Mutating a helical minibinder against Brassica BnaC09g52760D

An arginine projects from a helix of the target, the Brassica protein BnaC09g52760D, placing a positive charge beside a patch of isoleucines. An 81-residue minibinder lays two helices across the surrounding surface. All structures and binding effects here are model predictions, and experiments might show otherwise.

Target sequence: MIWLNSWTKLQRPLTLPSLLLKKNLLSIAYKNFIAGRRASLKRIRSIEKKETKKGNTDNVSFIKDHRVKIETEINNICDRIFNLIDSHLLPNASTDDSKVFYLKMKGDYHRYLFYSKTGAARVQAVKDTLEIYKSAQVIALNLPSTDIPRLGLALNLSLFYYETLMSTKVACLTAKEKYDCDDAGRLTMRQSLNYTQ

Starting binder: MSKEKKEKKEEKILKGIAKRIKKLAKDFRGEDEEILDELEELSDSGDSEEQAKKIEKFAKKWEKLNKQAKKIMEKAEELLD

Structure prediction before any mutation:
Amino acid sequence: MIWLNSWTKLQRPLTLPSLLLKKNLLSIAYKNFIAGRRASLKRIRSIEKKETKKGNTDNVSFIKDHRVKIETEINNICDRIFNLIDSHLLPNASTDDSKVFYLKMKGDYHRYLFYSKTGAARVQAVKDTLEIYKSAQVIALNLPSTDIPRLGLALNLSLFYYETLMSTKVACLTAKEKYDCDDAGRLTMRQSLNYTQ
Amino acid sequence: MSKEKKEKKEEKILKGIAKRIKKLAKDFRGEDEEILDELEELSDSGDSEEQAKKIEKFAKKWEKLNKQAKKIMEKAEELLD
């Protein structure tokens, strides 16, 4: 993997402002490319469902071909970020803040795979997503309750419970913990939403 | 070059890459929306060959943008954590 070797050389220590900028660029890069494909996947599934009810098998086949391309790109983006996080970013993370940031990101992309899967693969994706988020949560306990990665993790984990496990009570308690720890309300909520992707 | 000057140069490069990523993502989304629009109208159109040609044209652009996105991602990963 040529880009992995180059990435390893770029992992040398930089100043704190540069490290923050690098993490933000990484988040922006993957968020921008995955979000569009996730939106497309949701829309094409709706188109496929409607066309399937009409019984036009040629149209459904044509729609399926593009859906598979979208699903393939989602898998490729996720596999790329998993490899980067596991092989380089986490091993070289020196602070709990960075570890929580990268583990939350890994959990977020496992959650995106969950949305693209059905049947037994979907059940496994729920398990994988929870395992990663919980590992991040253990480390996040070492951080202040106002820490941005910690708050973002709590929000995304609560959303995951709501969307997948239908546990409204657990999701509300996780979100309430976030609000109770935040004197800067709306500003912190907006910053936390940047981490909810 | 001083430490502060090196940091400002790296920051400028990273911000430039971020702009390119956002533009590529926007362009990709535009081509994908064109494909999805045509797919949604398949049952309503009387000229399915014309629709197939449009979708193929947009799909070729879609694939080209994916290759460009892959290259800029590699570049960003070379510069970032």

That arginine is target Arg43. Each mutant alters the binder and is compared with the reference, the best design so far, initially the starting binder.

1. Lys15Glu reverses the charge of a first-helix residue with no steady target contact. Predicted affinity is lower. The mutant cannot be placed reliably on the target, and the contacts do not explain why.

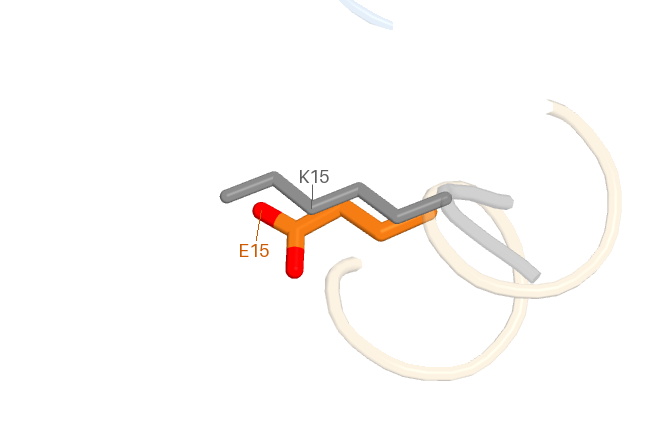
Lys15Glu, with the old side chain gray and the new orange; target residues, blue in close-ups, are too distant to appear. In every panel, a dashed line is a polar contact in that particular model; the text follows the consensus of the predictions, so the two can differ.

2. Asp37Gln replaces a first-helix carboxylate that forms a salt bridge with target Arg43. The mutation is predicted to impair binding severely, and no dependable binding mode emerges. A neutral amide can hydrogen-bond but cannot balance arginine's charge, so the lost ion pair is the likely cause.

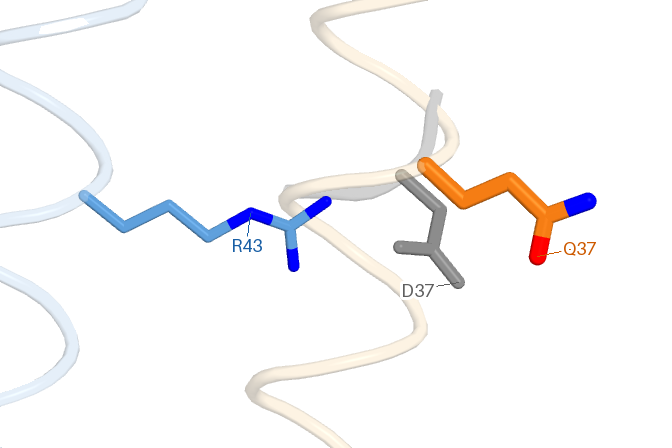
Asp37Gln beside target Arg43.

3. Lys3Leu, Glu33Tyr and Leu42Met come together. Binder Lys3 has no steady partner, Glu33 pairs with target Arg43, and loop residue Leu42 rests against target Asn59, Phe62 and Ile63. The predicted effect is strongly negative, leaving the binder's placement uncertain. Either the lost charge or the reshaped loop contact could be responsible.

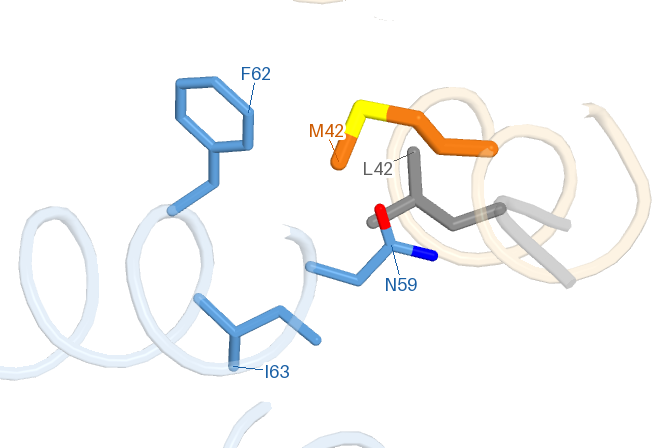
Leu42Met with target Asn59, Phe62 and Ile63.

4. Glu10Asp shortens a side chain that engages target Ser18 and Lys22, Leu39Arg changes one nestled against target Phe62, Ile63 and His66, and Ile55Leu alters one without steady contact. Predicted affinity is far lower, with no reliable complex. Burying arginine in a largely nonpolar patch is a plausible cause, though it is not tested alone.

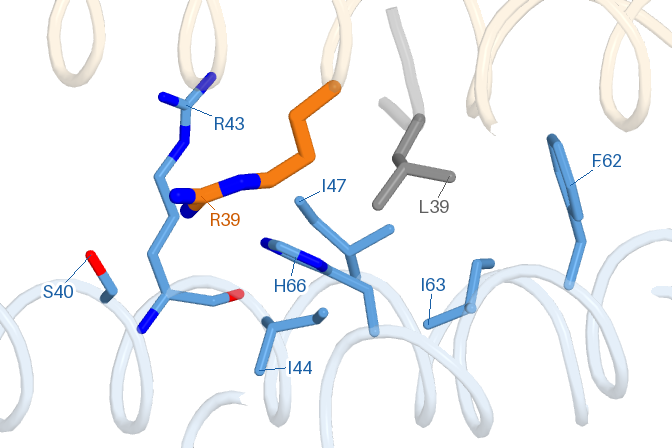
Leu39Arg with target residues including Phe62, Ile63 and His66.

5. Leu14Met exchanges a first-helix leucine lying against target Leu21, Lys22 and Leu25. Predicted affinity is essentially unchanged, and the reference stays. Methionine keeps the same partners, suggesting that either nonpolar chain fits. Elsewhere, binder Asn66 gains a hydrogen bond to target Glu73.

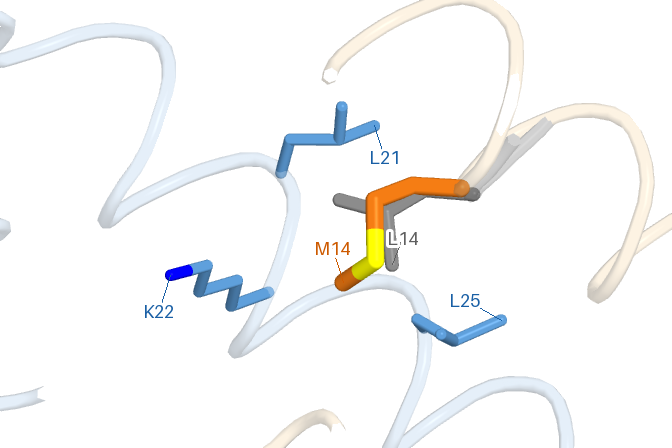
Leu14Met with target Leu21, Lys22 and Leu25.

6. Glu78Tyr puts an aromatic ring at a second-helix position that lacks a consistent target partner. It is predicted to diminish binding. The bound arrangement becomes uncertain, and no lost contact accounts for the result.

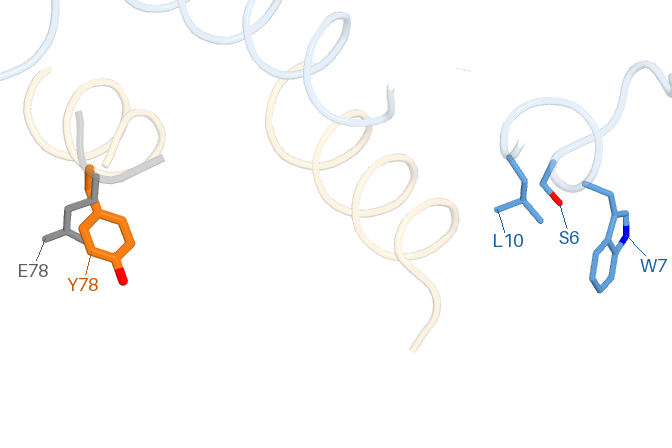
Glu78Tyr near target Ser6, Trp7 and Leu10.

7. Lys3His, Asp37Trp and Glu78Ser change three residues, of which only Asp37 steadily engages the target, through its salt bridge to target Arg43. Predicted affinity is much lower, and no trustworthy placement is found. This agrees with mutant 2, which removes the same charge, although the other mutations may contribute.

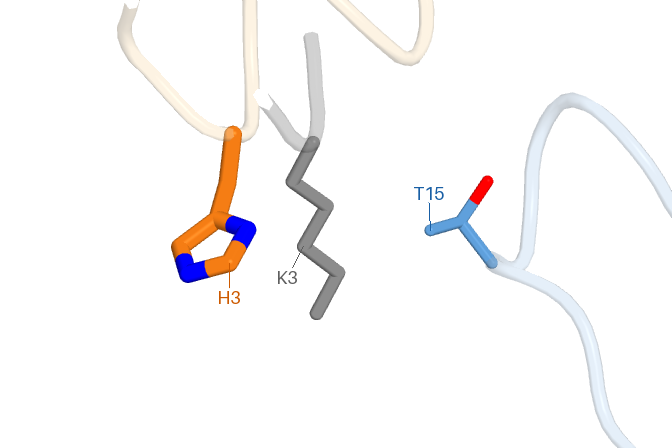
Lys3His near target Thr15.

8. Glu11Asp removes a methylene from a first-helix residue touching target Leu21. The predicted effect is negative, with no well-defined complex. Since the charge is preserved, aspartate's shorter reach or weaker preference for helices may be the reason.

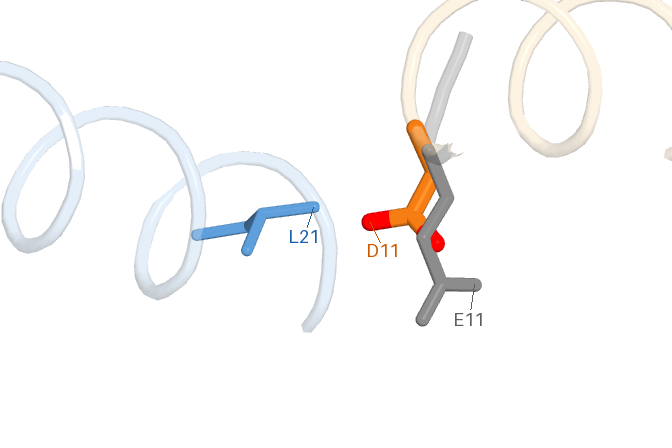
Glu11Asp beside target Leu21.

9. Ala25Gly, Lys70Ile and Leu80Phe span both helices. Binder Ala25 sits against target Asn32 and Phe33, Lys70 grazes target Arg80, and Leu80 touches target Lys22. The combination is predicted to boost binding greatly and becomes the reference. Binder Gly25 and Ile70 make only glancing contact, whereas Phe80 meets target Lys22, Lys23, Leu26, Leu89 and Tyr102, with a backbone hydrogen bond to target His88. The larger ring plausibly fills this pocket better, but its contribution cannot be separated from the others.

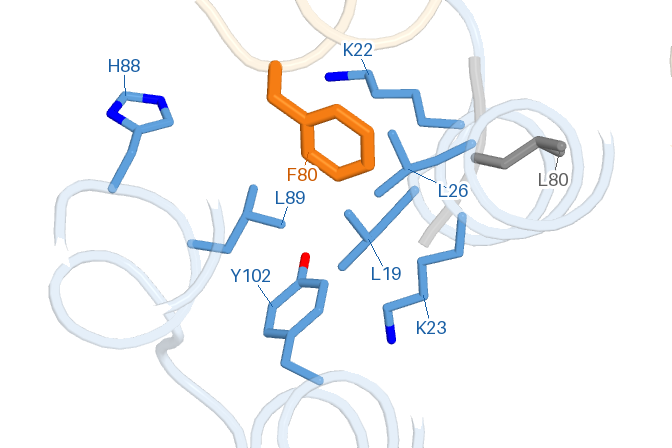
Leu80Phe with target residues including Lys22, Leu26, His88, Leu89 and Tyr102.

10. Lys6Arg replaces a first-helix lysine that, in the new reference, hydrogen-bonds to the backbone of target Leu16. The predicted effect is neutral, so lysine stays. Arginine only brushes target Thr15; either the bond matters little or packing gained elsewhere offsets its loss.

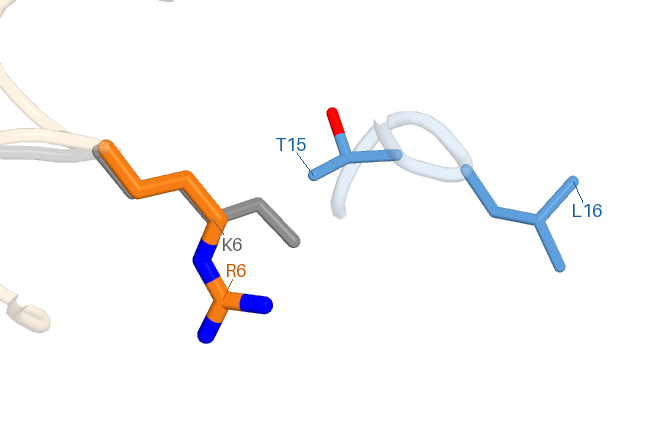
Lys6Arg with target Thr15 and Leu16.

11. Arg20Ala truncates a first-helix side chain lying against target Trp3. This is predicted to impair binding. Alanine makes no steady contact, and binder Leu42 loses touch with target Ile63. Arginine's long, flat-tipped chain suits an aromatic neighbor and probably supplies packing that a methyl group cannot.

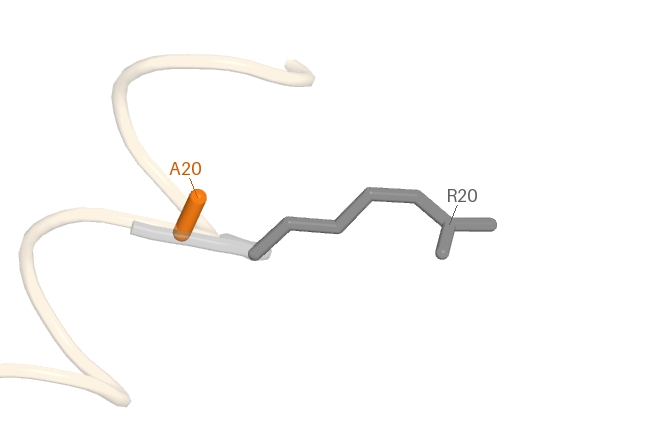
Arg20Ala, with no target residue near enough to draw.

12. Ile72Leu moves the branch point of a second-helix residue contacting target Trp3 and Ala29. Predicted affinity is lower. Leucine holds neither partner, although new contacts appear elsewhere. Because the two side chains are isomers, shape rather than size seems to matter here.

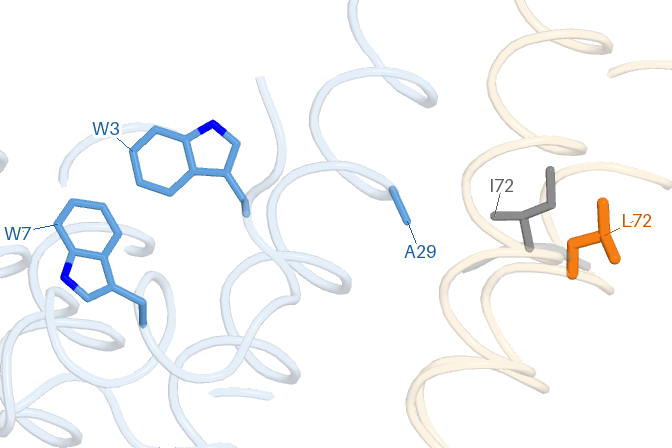
Ile72Leu with target Trp3, Trp7 and Ala29.

13. Leu36Met changes a first-helix residue seated among target Ser40, Arg43, Ile44 and Ile47. It is predicted to improve binding and is carried forward in the reference. Methionine keeps these partners and adds target His66, probably because its flexible, unbranched chain reaches farther. Meanwhile, binder Ser43 gains a hydrogen bond to target Asn59, and binder Glu33 loses its salt bridge to target Arg43, suggesting that this pair is dispensable.

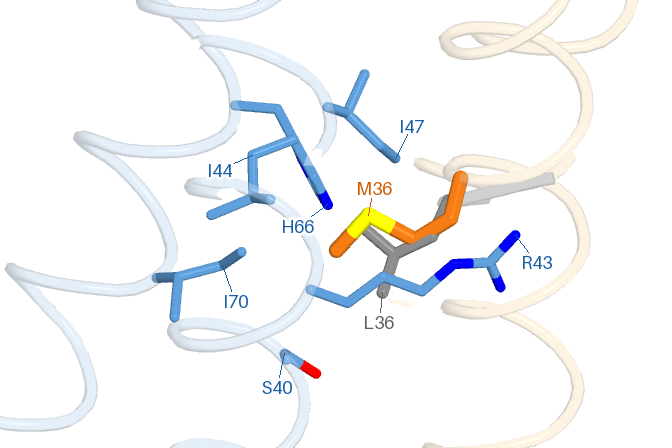
Leu36Met with target Ser40, Arg43, Ile44, Ile47, His66 and Ile70.

14. Glu40Gln, Ser43Ala and Asn66Asp all alter polar contacts. Binder Glu40 pairs with target Arg43 and leans on target Ile47; Ser43 hydrogen-bonds to target Glu51 and Asn59; Asn66 hydrogen-bonds to target Arg37 and touches target Glu73. Predicted affinity is far lower, and the binder finds no convincing position. The lost charge, the lost hydroxyl and a new carboxylate near target Glu73 could each contribute.

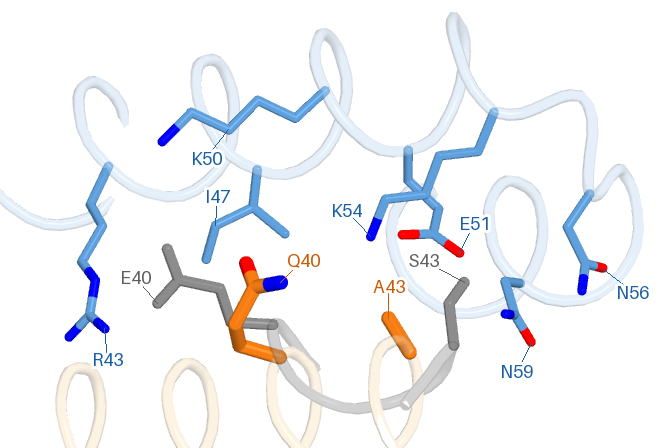
Ser43Ala and Glu40Gln with target residues including Arg43, Ile47, Glu51 and Asn59.

15. Glu40Leu alone replaces the glutamate that engages target Arg43 and Ile47. The predicted effect is negative. Leucine retains the contact with target Ile47 but cannot form the salt bridge, and other binder residues lose contacts with target Asn59, Phe62 and Ile63. The charge appears to help seat this region.

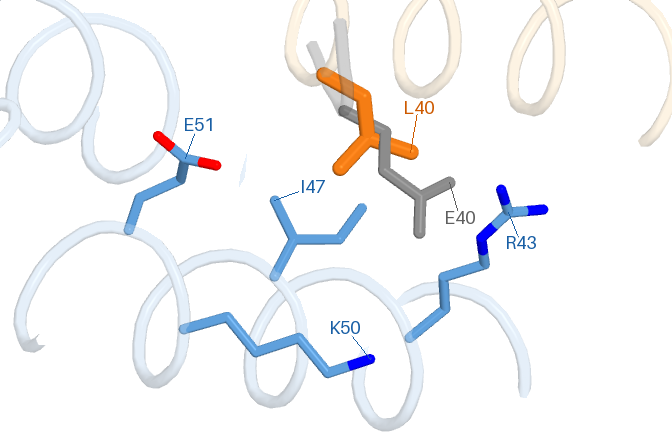
Glu40Leu with target Arg43, Ile47, Lys50 and Glu51.

16. Ser43Asp, Met73Val and Phe80Leu are combined. Binder Ser43 hydrogen-bonds to target Glu51 and Asn59, Met73 covers target Ala29, Tyr30 and Phe33, and Phe80 now lies against target Lys22, Leu26 and Leu89. The mutant is predicted to diminish binding sharply. Both smaller nonpolar residues keep their partners, but binder Asp43 loses the hydrogen bonds and merely skims target Asn59. Repulsion from target Glu51 is plausible, though looser packing may also count.

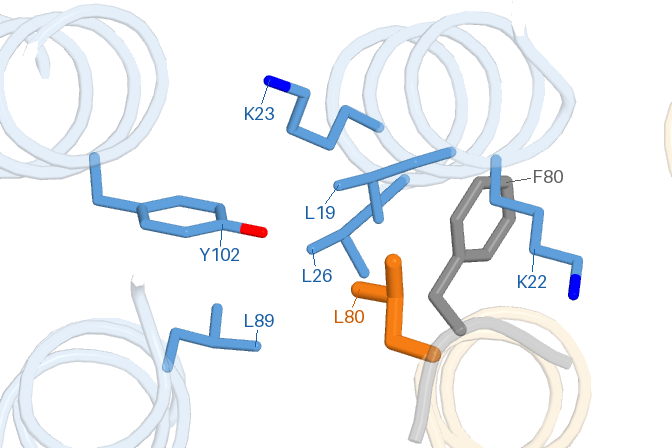
Phe80Leu with target residues including Lys22, Leu26 and Leu89.

17. Ala18Val enlarges a residue that touches target Ala29 and shares a backbone hydrogen bond with target Asn32. With it come Met36Arg, in the patch around target Arg43 and Ile44, and Asn66Met, replacing the hydrogen-bond partner of target Arg37. The predicted effect is strongly negative, with no reliable binding mode. Setting one arginine against another is probably unfavorable, but crowding by valine or the lost amide cannot be excluded.

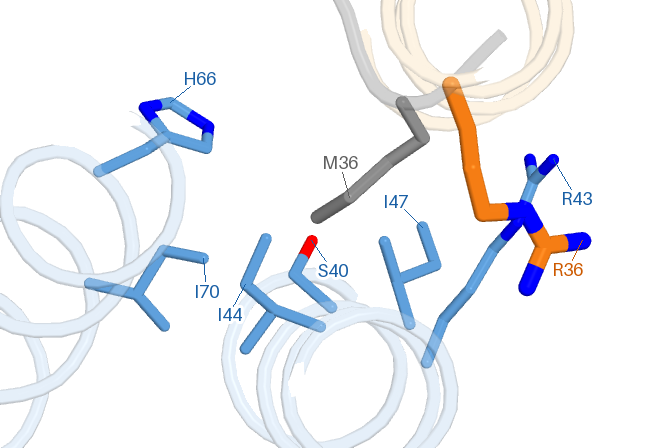
Met36Arg with target residues including Arg43, Ile44, Ile47 and His66.

18. Ser43Tyr enlarges the loop serine that hydrogen-bonds to target Glu51 and Asn59. Predicted affinity is much lower. Tyrosine presses against both residues and target Ile63 without those bonds. The binder shifts, and its Asp32 loses a hydrogen bond to target His66, suggesting that the ring is too bulky here.

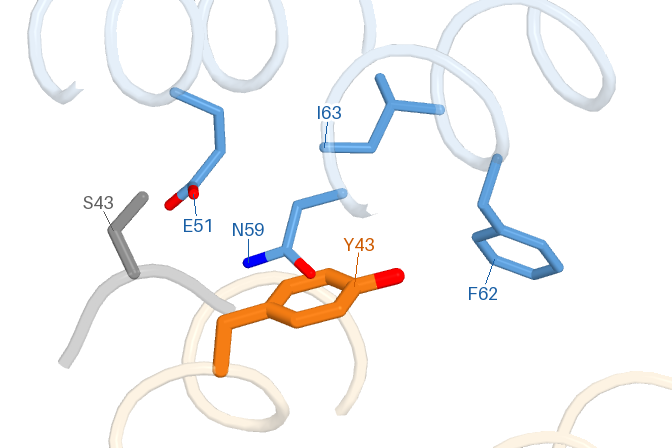
Ser43Tyr with target Glu51, Asn59, Phe62 and Ile63.

The best design is mutant 13, carrying Ala25Gly, Leu36Met, Lys70Ile and Leu80Phe. Its interface is modelled with confidence, and its predicted affinity is far higher than the starting binder's.

Final binder: MSKEKKEKKEEKILKGIAKRIKKLGKDFRGEDEEIMDELEELSDSGDSEEQAKKIEKFAKKWEKLNKQAIKIMEKAEELFD

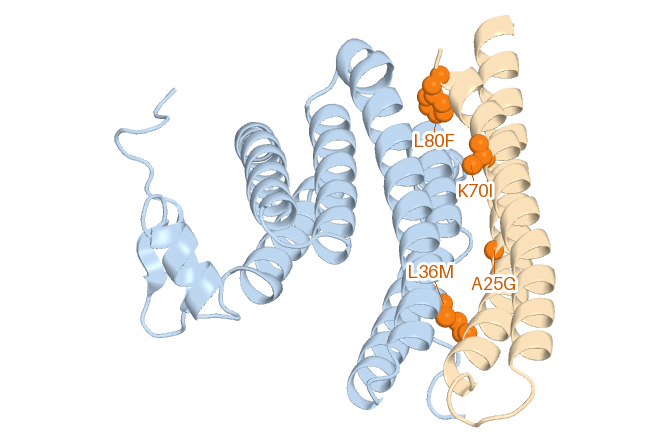
The final complex, with the target pale blue, the binder pale orange and the mutated side chains as orange spheres.

The predictions favor nonpolar packing bordered by matched charges. Around target Arg43, this means acidic binder residues at 37 and 40 and methionine at 36, with binder Leu39 and Leu42 covering target Phe62 and Ile63. Loop position 43 appears to want a small, neutral hydrogen-bonding residue. Farther along, the preferred binder keeps Arg20 and Ile72, sets Ile21 and Met73 against target Phe33, accepts leucine or methionine at 14, and places Phe80 near target Leu26 and Leu89, although that ring is never tested alone. The predictions argue against neutralizing binder positions 37 or 40, adding bulk at 43, shortening Glu11 and, less certainly, putting arginine at 36 or 39. Even binder residues without steady contacts, such as Lys15 and Glu78, cannot be assumed free to change.